Q: The target is a peptidoglycan-binding domain-containing protein from Streptomyces.

Target sequence: MPGEGEEEAVTLSLGSSGPEVRELQRRLEAVWAYHGRINGRFDEEVQEAVARYQSWRYVQDDPEGVYGPTTRRLLEENTPEV

Starting nanobody, numbered sequentially along its chain: EVQLVESGGGLVQPGGSLRLSCAASGFTLSDFIMSWVRQAPGKGLEWIGVISFSGRTKYNPSLKSLVTISRDNSKNTLYLQMNSLRAEDTATYYCARTIFFNPGTLIIEFDIWGQGTTVTVSS

Predicted complex (target, then binder):
């Protein structure tokens, strides 16, 4: 069973890769949390960007630097044209 | 104890230049997006521009040729350089810590403000 209901999409973290990470990178760039390459690799720079965004938005429900359901919901709401 | 303190305002002649400072305490400037905003007497707030954690900037298009935002991380201080000042640039200038900025939609939100510094452009 996929755990990917609309509020339970795949959690991304250090070591993740693929089109979902490219989408994350684009969204983080759109809010100026990330200025690195859009290469689909969740490296330490992406981790720092996720943590930075979480700090700005006071996200408490997801681990620091982990793109979980709460962080995803906020970032997607804030970047609708991505 | 998070605090932003602006300084450098004063009276300046039309055509003149002025550099404003914003000293931050209680947090590291380079961890946040920072903004300059102004309010002319009797008017609403006008966004001037932002600087990202990495130093990338974006400005209000109507002010873009007149202003430059910079920061000195070793002093934890943000700057606003203003050139070719006009009477309509008379305002109180604020720096603000930005908790959300989307440059595509120009939606911007702040959590901490300075007290402001007043610039008067007058003969």
């Amino acid at each position: 069973m996929p755990g990917e209901g609309e509020e339970e999409a795949v959690t991304l973290s250090l070591g993740s890769s693929g089109p979902e990470v490219r989408e994350l990178q684009r969204r983080l760039e759109a809010v100026w949390a990330y200025h690195g390459r859009i290469n689909g690799r969740f490296d330490e720079e992406v981790q720092e960007a996720v943590a930075r965004y979480q700090s700005w938005r006071y996200v408490q429900d997801d681990p620091e630097g982990v793109y979980g359901p709460t962080t995803r919901r906020l970032l997607e709401e804030n970047t609708p044209e991505v | 104890e998070v605090q932003l303190v602006e300084s450098g305002g004063g009276l300046v002649q039309p055509g003149g230049s002025l550099r404003l400072s914003c000293a931050a305490s209680g947090f590291t400037l380079s961890d946040f997006i920072m903004s300059w905003v102004r309010q002319a007497p009797g008017k609403g707030l006008e966004w001037i521009g932002v600087i990202s954690f990495s130093g990338r900037t974006k400005y209000n298009p109507s002010l873009k040729s007149l202003v430059t935002i910079s920061r000195d991380n070793s002093k934890n201080t943000l700057y606003l350089q203003m050139n070719s000042l006009r009477a309509e640039d008379t305002a109180t200038y604020y720096c603000a810590r930005t908790i959300f900025f989307n440059p595509g939609t120009l939606i911007i939100e702040f959590d901490i403000w300075g007290q402001g510094t007043t610039v008067t452009v007058s003969s």

All structures and binding changes here are computational predictions, not laboratory measurements.

The first variant is I33V/F100W/E109R/D111I. Binder I33 rests on target W56, and binder F100 on target V31, R57 and N78. The binder's E109 forms a salt bridge with target R57, and its D111 a hydrogen bond with target Y58. What happens?

A: The combination is computed to be unfavorable and is dropped. It has no reliable bound pose, so its contacts are unknown. Putting arginine near target R57 could turn attraction into repulsion, but any of the four edits may contribute.

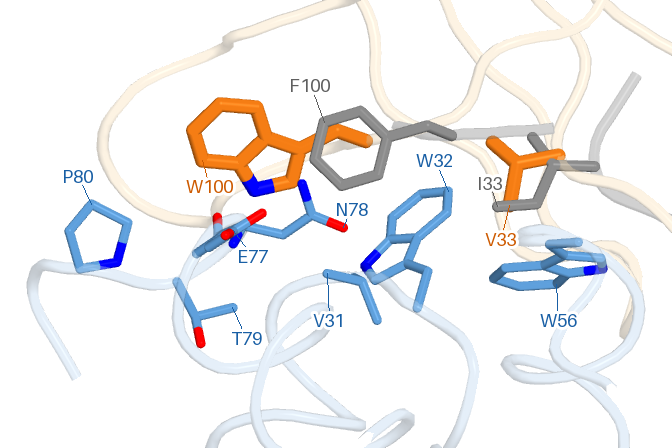
Binder edits F100W and I33V, with old side chains in gray and new ones in orange, beside target residues including V31, W32, W56 and N78 in blue. Dashes in these pictures mark polar contacts in a single prediction; the text counts only contacts that most of the models share.

Q: In CDR2, binder F53 touches target W32, A33, H35, R52 and W56. What does F53S do?

A: It is computed to be strongly unfavorable, and the nanobody can no longer be placed with confidence. Serine is probably too small and polar to replace a ring that covers so much of the target's surface.

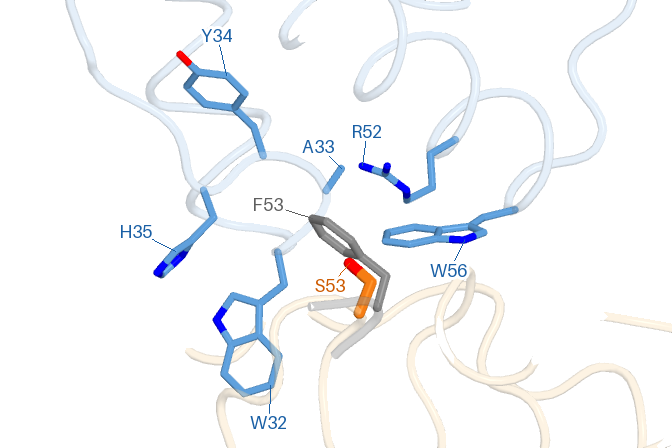
Binder edit F53S with target W32, A33, H35, R52 and W56.

Q: Binder D31, in CDR1, makes a backbone hydrogen bond to target W56. How does D31E fare?

A: The prediction is essentially unchanged, so the starting design stays. Glutamate keeps the same bond, which makes sense because a backbone contact need not depend on side-chain length.

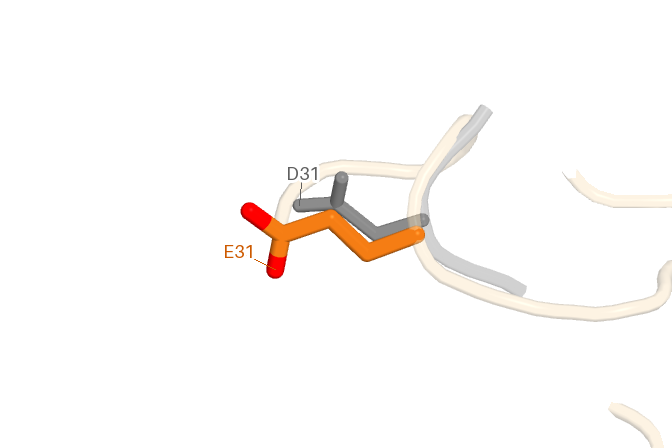
Binder edit D31E, with no target residue close enough to be drawn.

Q: What about N102L in CDR3, where the binder's asparagine hydrogen-bonds to the backbone of target N78?

A: This edit is computed to be favorable and is carried forward. Leucine gives up the hydrogen bond and settles against target A30. Elsewhere, binder I33 gains target W32, and binder F53 trades target W56 for Y34. Covering a small nonpolar patch may be worth more here than a hydrogen bond that water could also supply.

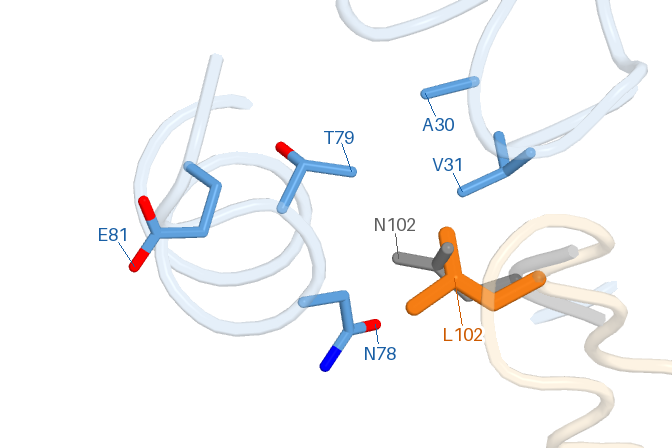
Binder edit N102L with target A30, V31, N78 and T79.

Q: Nearby, binder F100 lies against target V31, R57 and N78. What comes of F100L?

A: Leucine is computed to be favorable, making N102L/F100L the best design so far. Of those target contacts it keeps only N78, while binder R97 gains a hydrogen bond to target Y58 and binder F53 leaves target Y34. The smaller footprint does not itself explain the gain, though it may let CDR3 settle differently.

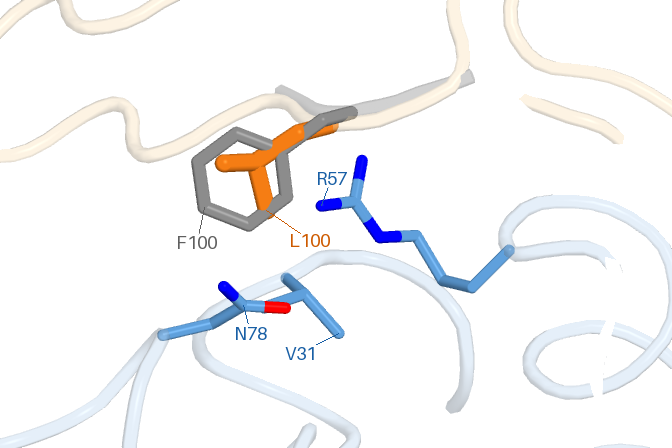
Binder edit F100L with target V31, R57 and N78.

Q: Binder D111 both hydrogen-bonds to target Y58 and leans against it. What is the effect of D111L?

A: The change is computed to be highly unfavorable. Leucine only grazes target Y58, and the salt bridge between binder E109 and target R57 also disappears. Aspartate can accept a hydrogen bond where a leucine side chain cannot, which probably helps hold this polar part of the interface together.

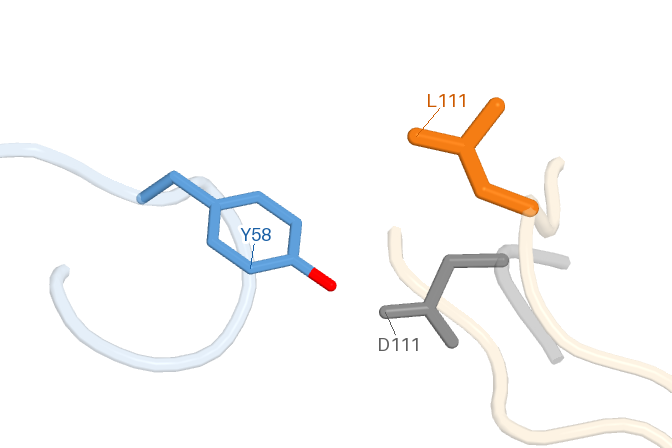
Binder edit D111L with target Y58.

Q: Back in CDR1, binder I33 now contacts target W32 and W56. What happens with I33S?

A: That is computed to be unfavorable. Serine makes no lasting contact with the target, and binder I99 also loses target W56, although binder S54 gains a hydrogen bond to target H35. The two tryptophans seem to need a nonpolar partner large enough to reach them.

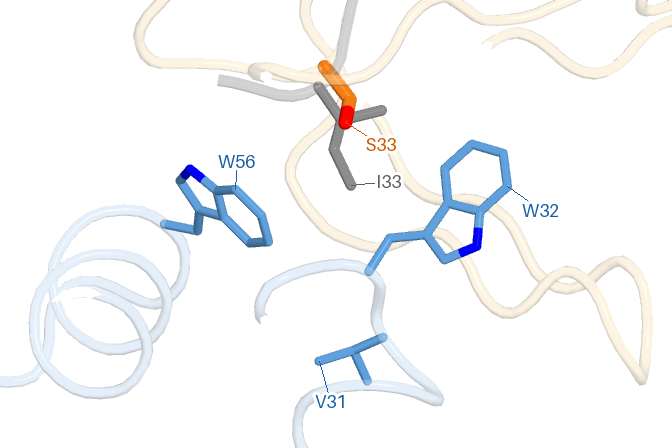
Binder edit I33S with target V31, W32 and W56.

Q: And R97L, at the binder arginine that hydrogen-bonds to target Y58?

A: It is computed to be unfavorable by a wide margin. Leucine has no stable target contact, and binder I99 loses both its contact with target W56 and its backbone hydrogen bond to target R57. The arginine may therefore help position the neighboring stretch of CDR3 as well as making its own bond.

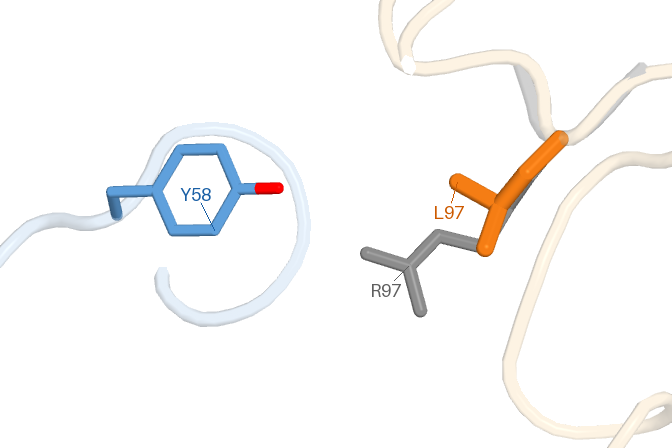
Binder edit R97L with target Y58.

Q: Binder F32 sits against target W56. How does F32R compare?

A: It comes out about level with the best design so far and is not kept. Arginine also lies against target W56, plausibly because its long chain and flat, charged end suit an aromatic ring about as well as phenylalanine does.

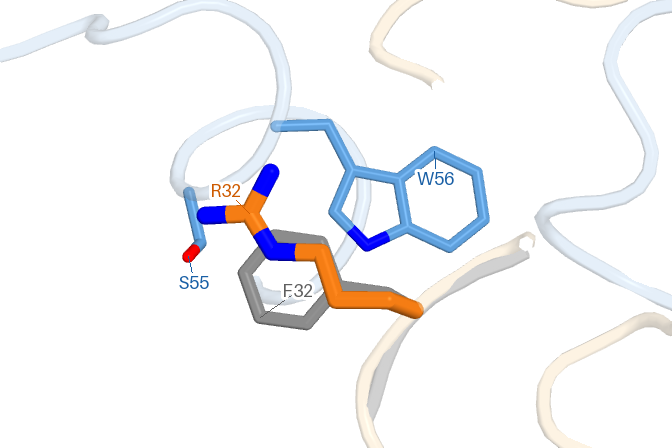
Binder edit F32R with target S55 and W56.

Q: At this stage binder F53 touches target A33, H35 and R52. What does F53P give?

A: Proline is computed to be unfavorable. It contacts target R52 and W56 but leaves A33 and H35. Binder S54 picks up target H35, while binder R97 loses its bond to target Y58. The compact ring probably replaces only part of phenylalanine's surface, and it may also constrain the loop.

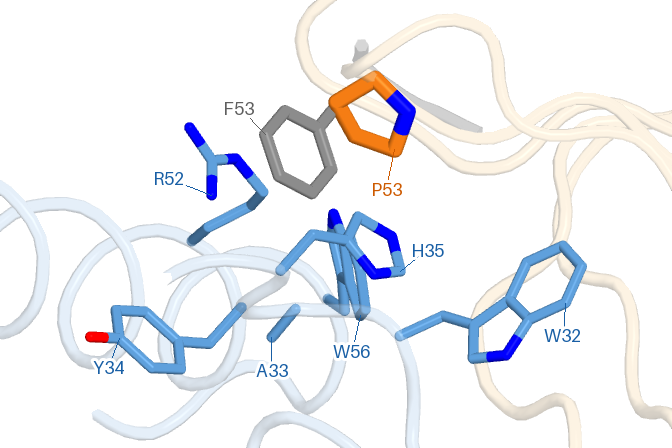
Binder edit F53P with target A33, H35, R52 and W56.

Q: Next is V50W/F53W/L100Q/L102Q. Binder V50 touches target W32, and binder F53 touches target A33, H35 and R52. Binder L100 and L102 are here modelled against target N78 and V31, respectively. What is the result?

A: Together these edits are computed to be very unfavorable, and no dependable pose emerges. Two tryptophans could crowd the CDR2 side while two glutamines remove nonpolar surface from CDR3, but their effects cannot be separated.

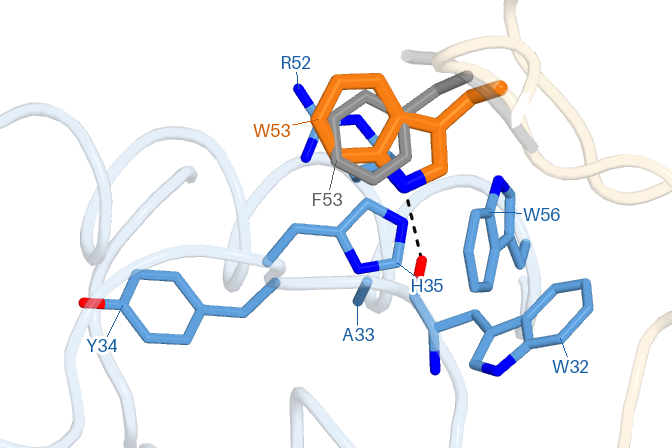
Binder edit F53W with target W32, A33, H35, R52 and W56.

Q: How about D31N/I33L/T57V/F101M? Binder D31 has its backbone bond to target W56, and binder I33 contacts target W32 and W56. Target W32 also supports binder F101 and is just brushed by binder T57.

A: This set is computed to be unfavorable. The first three positions keep their contacts, but methionine only skims target A30, V31 and W32. Binder R56 loses a hydrogen bond to target H35, and binder F53 gains target Y34. Losing the aromatic ring at binder position 101 is a plausible cause, though this variant does not isolate it.

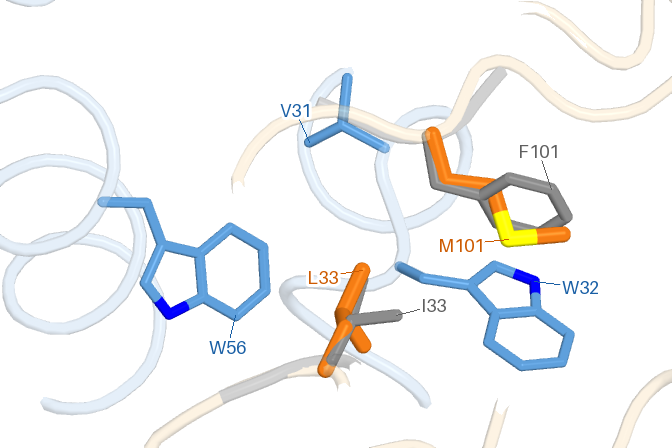
Binder edits I33L and F101M with target V31, W32 and W56.

Q: Binder S52 also lies against target W32. What does S52V do?

A: Valine is computed to be strongly unfavorable. It still touches target W32, but binder I33 loses that tryptophan and binder R56 loses its hydrogen bond to target H35. The site may be too tight for a branched side chain, which would displace its neighbors.

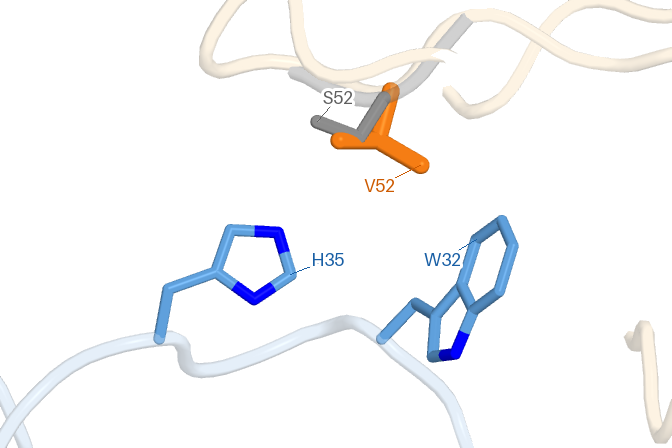
Binder edit S52V with target W32 and H35.

Q: What about I33F, replacing the binder isoleucine that touches target W32 and W56?

A: The swap is computed to be markedly unfavorable. Phenylalanine reaches both tryptophans, yet binder V50, R56 and I99 lose their packing against target W32, H35 and W56, respectively. New contacts from binder S54 to target H35 and binder L102 to target N78 do not compensate. Taken with I33S, this suggests a space that fits a medium-sized nonpolar residue.

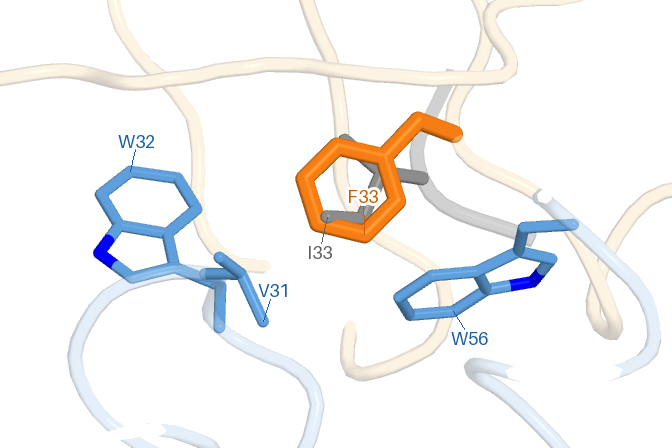
Binder edit I33F with target V31, W32 and W56.

Q: T98V/I99F/L100F/P103S lies entirely in CDR3. Binder T98 has no regular target contact, while binder I99 touches target W56 and makes a backbone hydrogen bond to target R57. Binder L100 meets target N78, and binder P103 meets target W32. How does it fare?

A: The variant is computed to be favorable and becomes the best design so far. Binder V98 still has no steady partner, binder F99 lies against target R57 and Y58, and the restored F100 covers target V31, R57 and N78. Binder S103 keeps target W32 and hydrogen-bonds to the backbone of target A30 through both its backbone and its side chain. Binder L102 gains target A30, while binder E109 loses its salt bridge.

Serine offers a backbone NH and a hydroxyl that proline lacks, and the phenylalanines add broad surfaces. Either could help, but no single edit can take the credit, particularly since leucine was preferred at position 100 when changed alone.

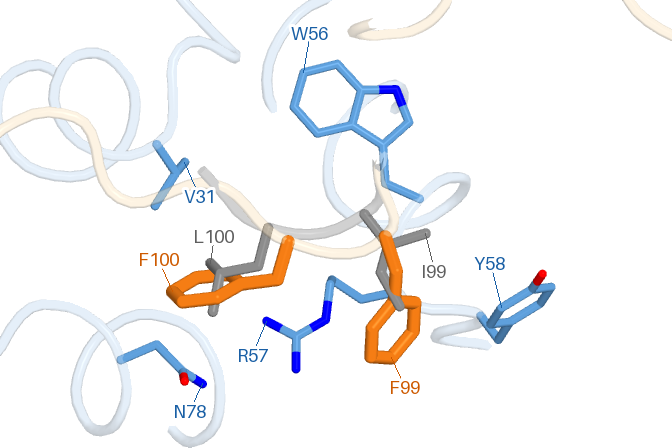
Binder edits L100F and I99F with target V31, W56, R57, Y58 and N78.

Q: Consider D31I/R97S/F101Y/L102V. Binder D31 bonds through its backbone to target W56, and binder R97 bonds to target Y58. Binder F101 and L102 rest on target W32 and A30, respectively. What happens?

A: These edits are computed to be unfavorable as a group. Isoleucine keeps the backbone bond and adds target R52, and tyrosine stays on target W32. Serine, however, loses target Y58, and valine hardly reaches target A30 and N78. Binder F100 also leaves target R57, while binder D111 gains packing against target Y58. Given R97L, the missing arginine is a reasonable suspect, though the shorter valine may matter too.

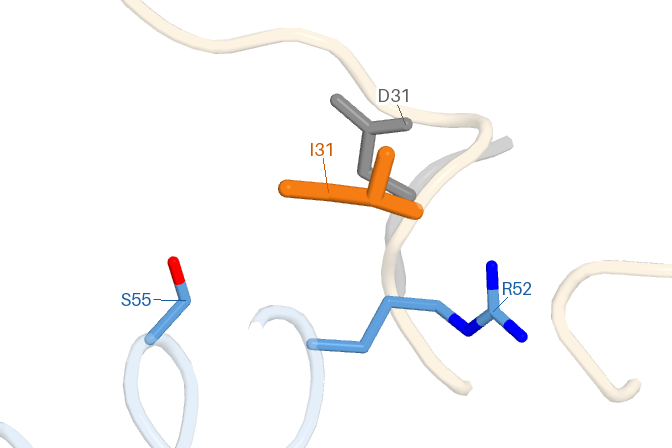
Binder edit D31I with target R52 and S55.

Q: What of I33L/R56G/L102M/S103E? Binder I33 touches target W32 and W56, and binder R56 touches target W32 and H35. Binder L102 sits on target A30, while binder S103 bonds to that alanine's backbone and touches target W32.

A: The net effect is computed to be roughly neutral, and the edits are not adopted. Leucine holds both tryptophans, glycine scarcely meets target W32, and methionine reaches target A30 and T79. Glutamate keeps the bond between backbones and both touches and hydrogen-bonds to target W32. Binder F53 regains target W56. These positions may be tolerant, or gains may offset losses.

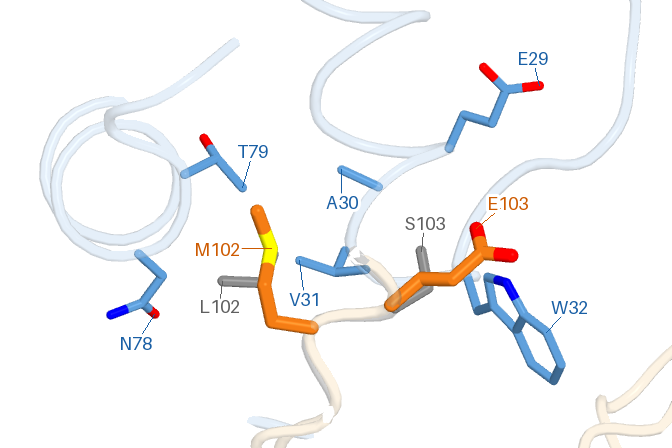
Binder edits L102M and S103E with target A30, W32, N78 and T79.

Q: Binder F101 lies on target W32. What does F101S do alone?

A: Serine here is computed to be highly unfavorable. It loses target W32 and only brushes A30 and V31, and binder S103 loses its side-chain bond to the target A30 backbone. The ring probably both covers the tryptophan and steadies the loop.

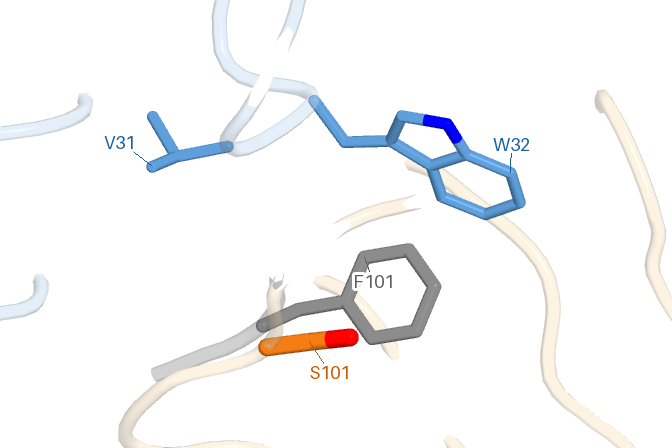
Binder edit F101S with target V31 and W32.

Q: How does R56I/F99D/S103L/D111I turn out? Binder R56 contacts target W32 and H35, and binder F99 contacts target R57 and Y58. Binder S103 bonds to target A30 and touches target W32, and binder D111 bonds to target Y58.

A: It is computed to be strongly unfavorable. Binder I56 keeps both partners, but binder D99 makes only a backbone hydrogen bond to target R57, and binder I111 has no lasting contact. Binder L103 touches target A30 and W32 and keeps the backbone bond, without serine's hydroxyl bond. Binder S54 gains a bond to target H35. Losing the contacts with target Y58 likely contributes, in line with D111L.

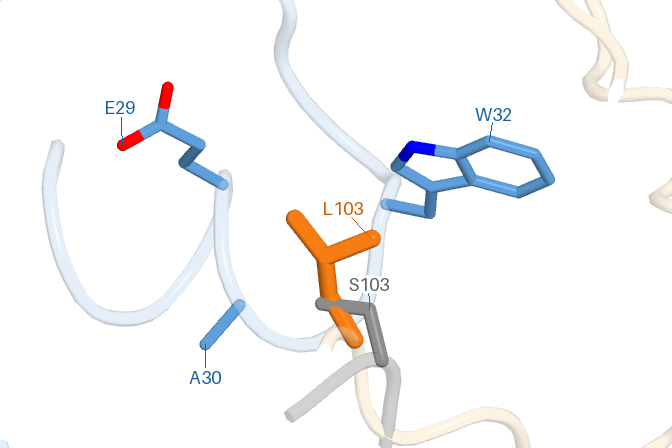
Binder edit S103L with target E29, A30 and W32.

Q: Which design is best overall?

A: It carries T98V/I99F/N102L/P103S, with position 100 back at phenylalanine. It is computed to be far more favorable than the start, and its interface is predicted with confidence.

Its sequence is: EVQLVESGGGLVQPGGSLRLSCAASGFTLSDFIMSWVRQAPGKGLEWIGVISFSGRTKYNPSLKSLVTISRDNSKNTLYLQMNSLRAEDTATYYCARVFFFLSGTLIIEFDIWGQGTTVTVSS

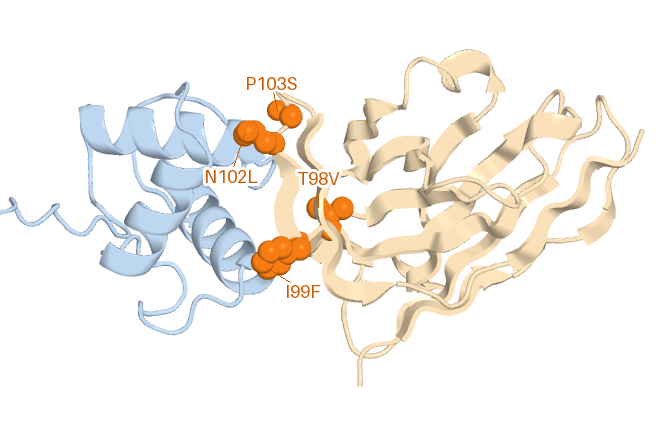
The whole final complex, with the target in pale blue, the binder in pale orange and side chains that differ from the start as orange spheres.

Q: What does this target want from a binder?

A: The predictions favor closely fitted cover for target W32 and W56 and the surface around them. On the binder, that means a medium-sized aliphatic residue at 33, a small serine at 52, and phenylalanine at 53 and 101. Target Y58 is best served by polar partners, binder R97 and D111. Near target A30, leucine is favored over asparagine at binder position 102, while binder F99 and S103 are supported only as part of a combination.

Binder positions 31 and 32 appear more forgiving, and the salt bridge from binder E109 is absent from the best design. The predictions argue against shrinking the binder's rings at 53 or 101, putting serine or phenylalanine at 33, adding bulk at 52, or replacing the charged residues at 97 and 111 with nonpolar ones.